Engineer: What is the target, and where is the site?

Analyst: It is a PD(D/E)XK endonuclease domain-containing protein from Actinomycetota, possibly just one domain of it. The site is an arginine-rich surface of strands, with neighbouring loops and a helix. Every structure and outcome here is a computed prediction, not a laboratory measurement.

Engineer: The target sequence is: MSVLTTDQKGAIAESAIVYVAIKRGIGVYKPVHEGGRYDLILEIGSSLLRVQCKSASKRGDVVAVRCYSCRRGREGMIVRKYTTDEVDAIAAYCPETESCYLLPTSLCCGRRLVHLRVAPSRNNQRAGINWADEFEFDARLDALLGP

The starting binder, a 94-residue helical miniprotein, is: GFDLDNLEDLFDPGEMLMLIAVLAEWAEKGENLEEAESIAKDVIQFLKDEIKEAKEEKPNDPAYKKERKKELANYAKYIKELKKVLAKLEKKLQ

The predicted pose of the binder on its target:
Amino acid sequence: MSVLTTDQKGAIAESAIVYVAIKRGIGVYKPVHEGGRYDLILEIGSSLLRVQCKSASKRGDVVAVRCYSCRRGREGMIVRKYTTDEVDAIAAYCPETESCYLLPTSLCCGRRLVHLRVAPSRNNQRAGINWADEFEFDARLDALLGP
Amino acid sequence: GFDLDNLEDLFDPGEMLMLIAVLAEWAEKGENLEEAESIAKDVIQFLKDEIKEAKEEKPNDPAYKKERKKELANYAKYIKELKKVLAKLEKKLQ
């Protein structure tokens, strides 16, 4: 297989996220209308979360997740950041880790990227780091459902 | 192939390097010169905007700071390469 297009990567990521959600018994709903700011609604407990799906990539010791959409328009690149008004969470699939992650959209505030650390800190620093294991889909789902 | 209207993965190093290679090949072969020039200009400006916005970020995550610095250094290198390609394209469009 040569190079996947951006649309193909997005379809794979959405499919992976749907798969892990259904495997956990989560209601998954798609908007009928195309062009919205989120791809899915996930029913987690009594909450309905508006979820945008992203393909993420591993960069050295981190999984990098984009907090924006980007396309070429007539007058150049059009970049739109996701906001909590539009989207409750970003779900990301990283092919290199073969894992799905679930991030609150508020984590993206003030950033164009979120990095999820997959390797230990060299100096035992743990504070101030977004650890990938803590944002894995199942871990986040467990935290959202609570006792 | 590339979707020239949907370049959402531009910050991915593999995708960026492939884009640069495609534009360089078009410049060499004399193919798609006006479109290649347009893309190169748009991508250069996008990378400049990314660097500018990074100066306004105020992250408190050390791992973010470290990896972001590496990413921005690569963006500067990509701008250099794209400017070389753009110069070739503009010369052929004269």

Residues belong to the binder unless we call them the target's, and each variant is built on the current lead and compared with it.

In the starting design, L10 grazes target M77, while D42 rests on it and salt-bridges target R72. Good or bad for binding: L10D+D42E?

Analyst: Bad, by prediction. No reliable pose emerges. Adding charge beside a methionine or lengthening a well-placed aspartate could each be responsible.

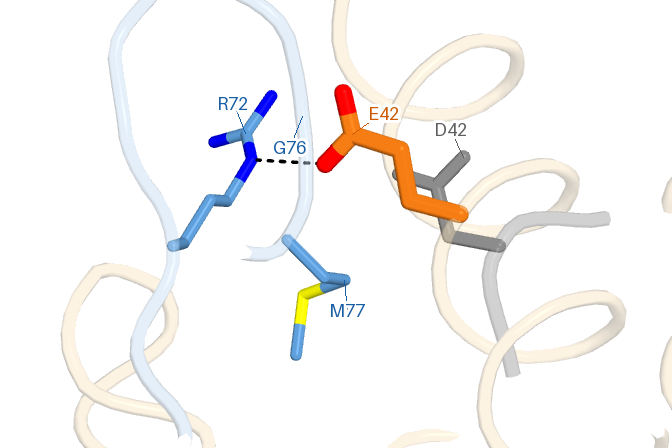
D42E near target R72, G76 and M77, with the old side chain gray, the new one orange and target residues blue. Here and below, any dashes link polar atoms that lie close in one sampled model; only those that persist from model to model count as bonds in the text.

Engineer: P62, in helix 4, has no stable contact. Give me a call on P62L: keep, cut, or indifferent?

Analyst: Indifferent; predicted binding is flat. Leucine only brushes target N123 and Q125, probably burying too little to matter.

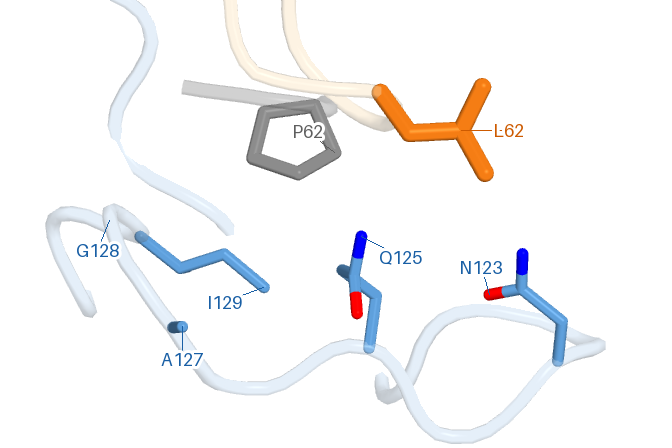
P62L near target N123, Q125 and I129.

Engineer: E8 salt-bridges target K54 and contacts target R66, S69 and C70. D61 skims the loop around target I129, and E71 pairs with target R59. Up, down, or flat for E8W+D61T+E71L?

Analyst: Sharply down in the prediction, with no dependable pose. Stripping acids from a binder facing so basic a surface may be costly, though no single substitution can be blamed.

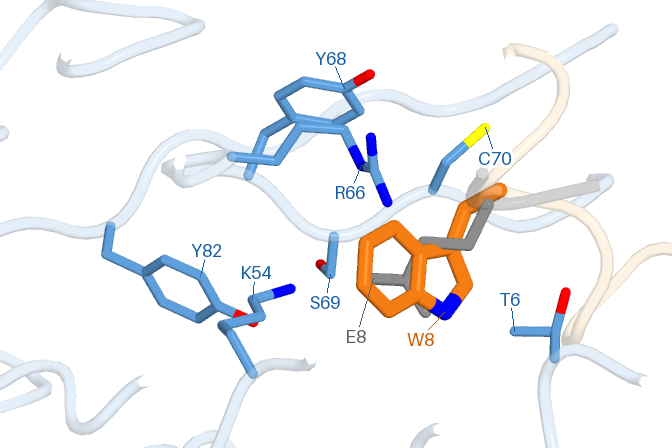
E8W near target K54, R66, S69 and C70.

Engineer: E67 lies against target V62, and R68 grazes target L113 and H115. Does binding rise after E8N+E67F+R68T, which also alters the partner of target K54?

Analyst: No, it is predicted to fall, and the pose is uncertain. Losing the charge at position 8 is a shared suspect, but other substitutions accompany it both times.

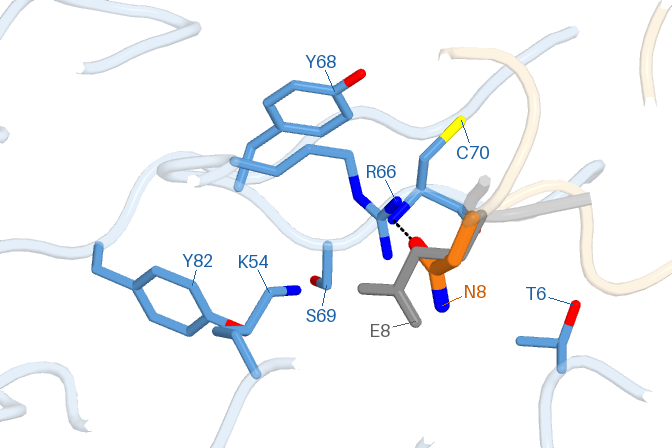
E8N near target K54, R66 and S69.

Engineer: D5, in the opening loop, hydrogen-bonds to target R72, backbone to backbone. Is D5Q good or bad?

Analyst: Neither, as modelled. Glutamine keeps that bond, presumably because it needs no particular side chain.

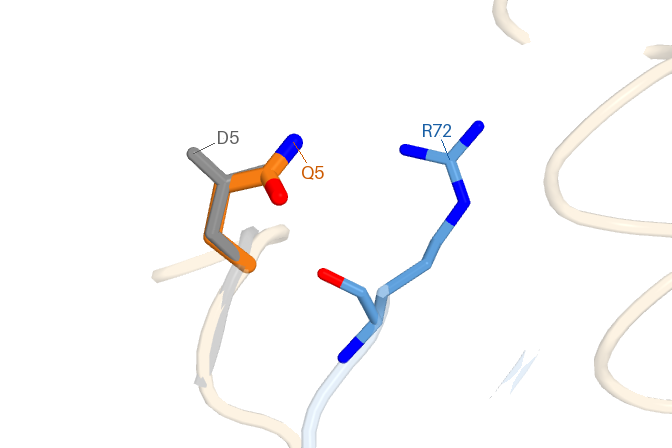
D5Q beside target R72.

Engineer: F46, in helix 3, sits on target C70, M77 and V79, while D61 is peripheral. Keep or cut F46L+D61A?

Analyst: Indifferent; computed binding holds steady. Leucine loses target V79 but still covers target C70 and M77, and nearby A63 gains contacts with target R117 and I129. A smaller hydrophobe seems adequate in this combination.

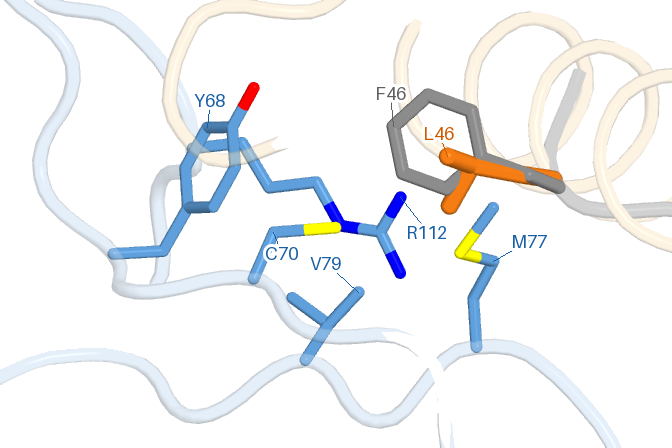
F46L against target C70, M77 and V79.

Engineer: E50 forms a salt bridge with target R112. Which way does E50A move binding?

Analyst: The prediction is flat. Alanine still touches that arginine, and D61 picks up a bridge to target R117. The original pairing looks dispensable.

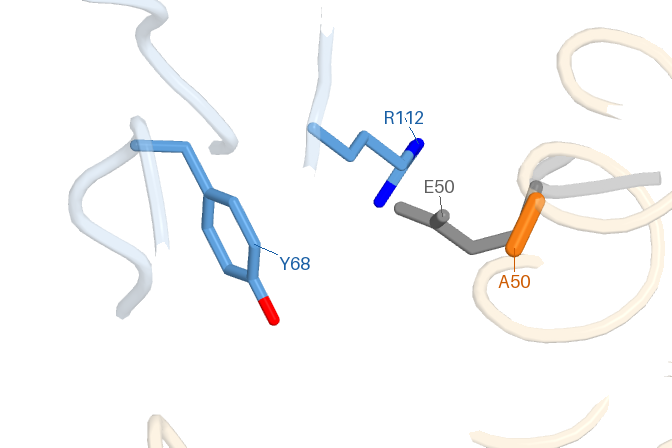
E50A near target Y68 and R112.

Engineer: L10 grazes target M77, F11 lies on target R59, R66 and L113, and E53 pairs with target K81 and R112. Does binding rise with L10R+F11Y+E53F?

Analyst: No, it stays flat in the model. R10 brushes target T6, Y11 shifts to target C70, and F53 leans on target R111 and R112. New polar contacts from E57 and D61 may offset the lost bridges.

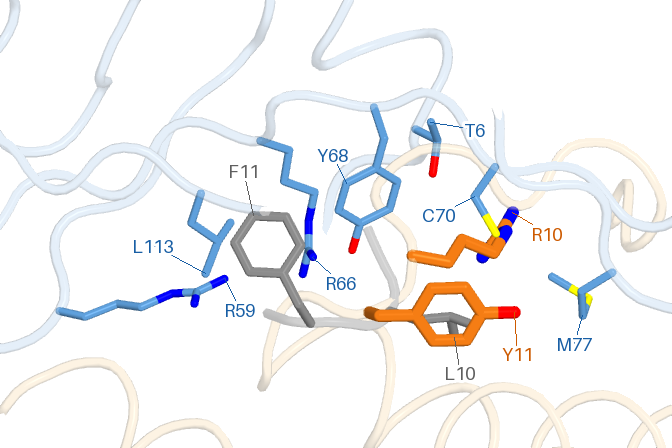
F11Y+L10R near target T6, R66, C70 and M77.

Engineer: M18 touches target V3, and F46 covers the patch around target M77. Good or bad: M18Y+F46I?

Analyst: Predicted to be bad, with no trustworthy pose. Leucine was tolerated at 46, so isoleucine's branching near the backbone may fit poorly, but the bulky tyrosine could equally be responsible.

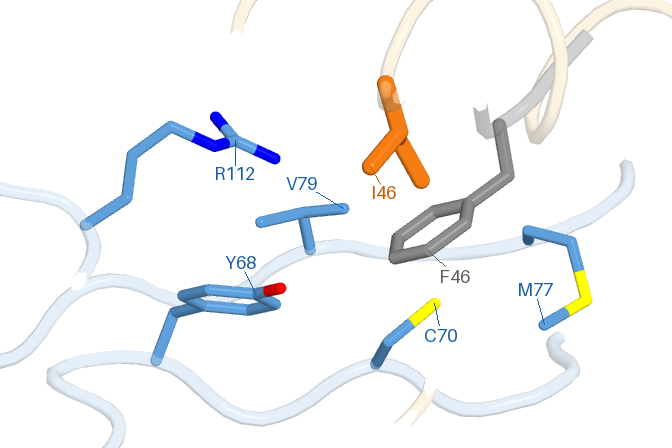
F46I near target C70, M77 and V79.

Engineer: D5 has its backbone bond to target R72, E67 touches target V62, and K70 has no lasting partner. Your call on D5E+E67Y+K70G?

Analyst: Keep; predicted binding improves, making this the current lead. Y67 spreads over target R59, V62 and A64, with a backbone hydrogen bond to that arginine. E5 and G70 make only glancing contact, and E50 gains a bridge to target R66. A ring covering small hydrophobic residues is a plausible explanation, though it isn't isolated.

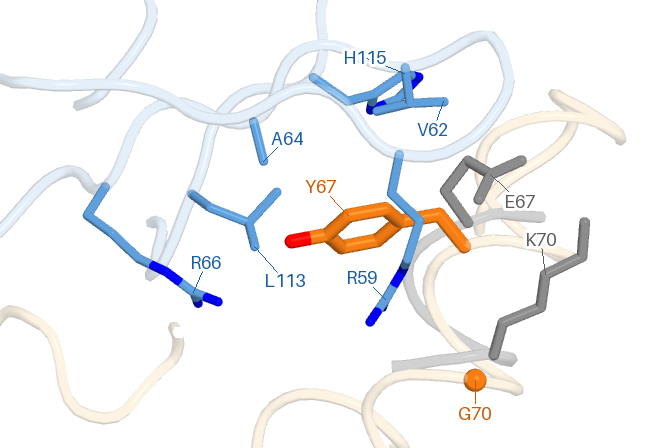
E67Y+K70G near target R59, V62 and A64.

Engineer: Now E5 skims target R71 and R72, E8 bridges to target K54, and F11 rests on target R66 and Y68. Up, down, or flat for E5Q+E8D+F11S?

Analyst: Flat, as computed. Q5 stays marginal and S11 gives up the ring's packing. D8 keeps the bridge and hydrogen-bonds to target R66 and C70, suggesting that either acid can serve there.

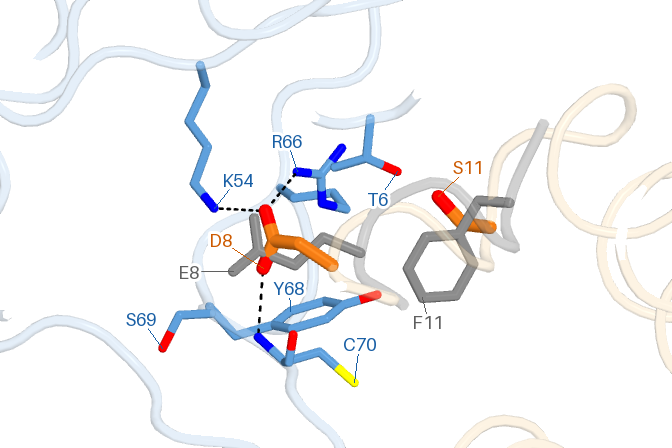
E8D+F11S near target K54, R66 and C70.

Engineer: A40 makes no consistent contact. E50 pairs with target R66 and R112 and hydrogen-bonds to target Y68. Does binding rise after A40S+E50Q?

Analyst: Yes, it is predicted to rise, and this becomes the current lead. S40 stays off the interface, while Q50 loses the bridges and only grazes target Y68 and R112. The contacts don't explain the gain.

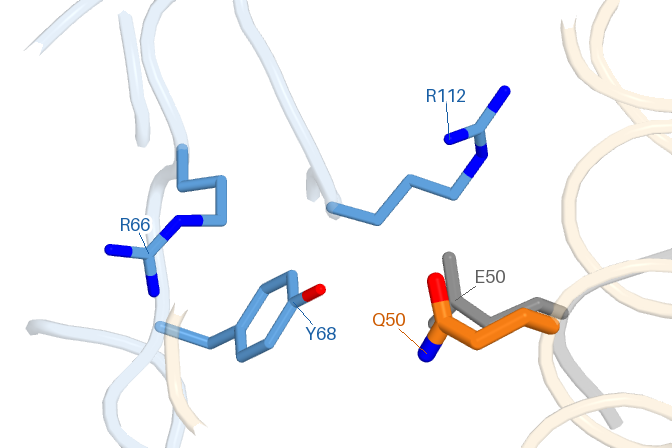
E50Q near target R66, Y68 and R112.

Engineer: In this lead, D9 bridges to target R66, A54 touches target R112, and Y64 hydrogen-bonds to target R112 while lying on target H115. Good or bad: D9G+A54I+Y64V?

Analyst: Good, the model says, so all three carry forward. G9 loses the bridge, I54 rests on target R112, and V64 stays on target H115. L7, E8 and F11 gain contacts, so helix 1 may seat better, but the credit can't be divided.

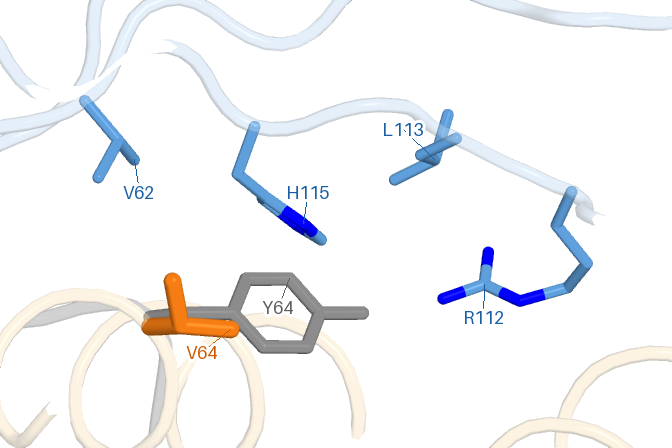
Y64V near target V62, R112 and H115.

Engineer: M18, in helix 2, lies against target V3. Keep or cut M18R?

Analyst: Indifferent; expected binding is level. Arginine only skims target V3 and T5, and E15 loses its bridge to target K9. The methionine's packing apparently contributes little.

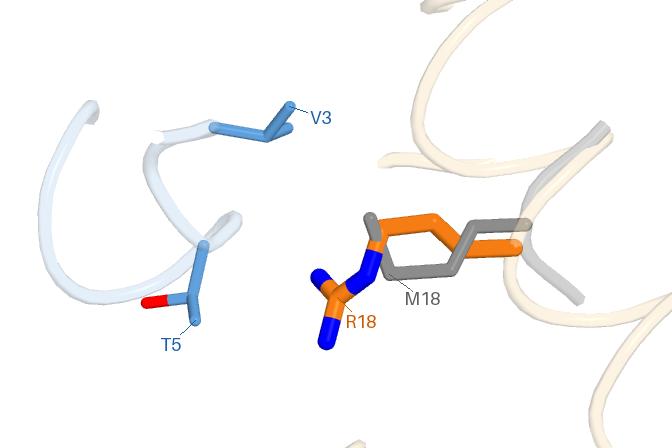
M18R near target V3 and T5.

Engineer: L7, at the start of helix 1, sits against target R72 and M77. Up, down, or flat for L7M?

Analyst: Up, by prediction, and it joins the current lead. Methionine keeps those contacts, adds target C70 and R71, and bonds backbone to backbone with that cysteine. Its flexible, unbranched chain probably lets the binder settle closer to the strand.

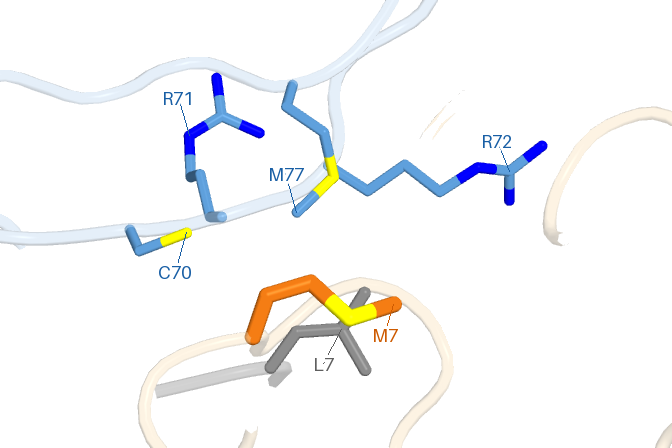
L7M against target C70, R71, R72 and M77.

Engineer: F11 now covers target A64, R66 and L113. Does binding rise with F11G?

Analyst: No, it is modelled as flat. Glycine makes no sustained contact, but D12 pairs with target R66 and L10 reaches target M77. Neighbours may compensate, consistent with the earlier tyrosine and serine variants.

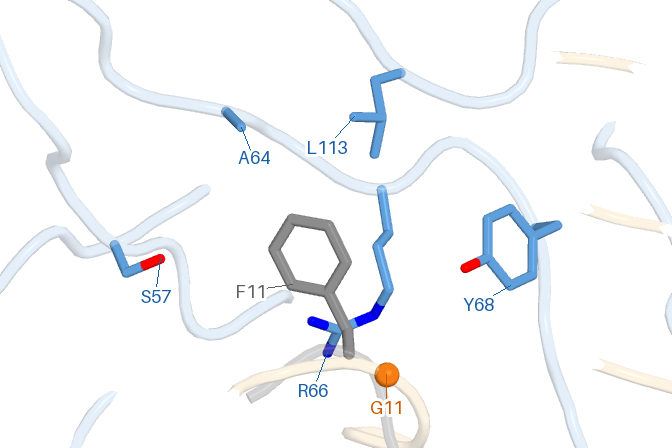
F11G near target A64, R66 and L113.

Engineer: L4 grazes target R72, and E71 now salt-bridges target R112. Good or bad: L4N+E71L?

Analyst: Bad for predicted binding. N4 gains hydrogen bonds to target R71, but L71 merely brushes target R112 and L113. The lost bridge may outweigh the gain. Both variants containing E71L fare worse, though neither tests it alone.

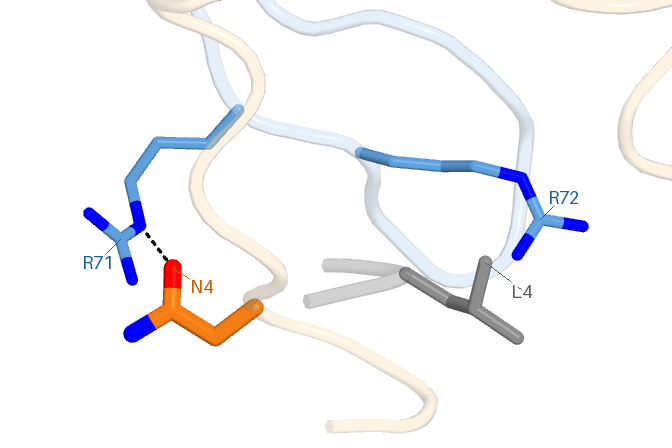
L4N near target R71 and R72, with the old binder laid onto the new pose.

Engineer: Which design comes out best overall?

Analyst: The one carrying D5E+L7M+D9G+A40S+E50Q+A54I+Y64V+E67Y+K70G. Its modelled interface is confident, and its predicted binding is far better than the start's.

Its sequence is: GFDLENMEGLFDPGEMLMLIAVLAEWAEKGENLEEAESISKDVIQFLKDQIKEIKEEKPNDPAVKKYRKGELANYAKYIKELKKVLAKLEKKLQ

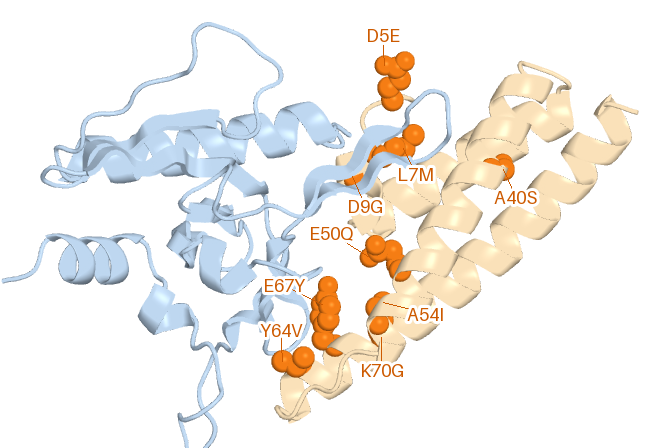
The final complex, with the target pale blue, the binder pale orange and side chains that differ from the start as orange spheres.

Engineer: So what does this target want from a binder?

Analyst: The predictions favor hydrophobic packing bordered by well-placed acids. Methionine at 7, the only gain traced to a single substitution, lies along target C70 to R72. Phenylalanine or leucine at 46 covers target C70 and M77. Tyrosine at 67 spans target R59, V62 and A64, with I54 on target R112 and V64 on target H115, although these three arrive alongside other substitutions.

The predictions also favor an acid at 8 for target K54, aspartate at 42 for target R72, and glutamate at 71 for target R112. Not every bridge is needed: the best design has no charge at 9 or 50, and positions 5, 11 and 62 accept the replacements tried.

Avoid neutral residues at 8, leucine at 71, and the pairs L10D+D42E and M18Y+F46I, bearing in mind that every predicted loss comes from combined substitutions.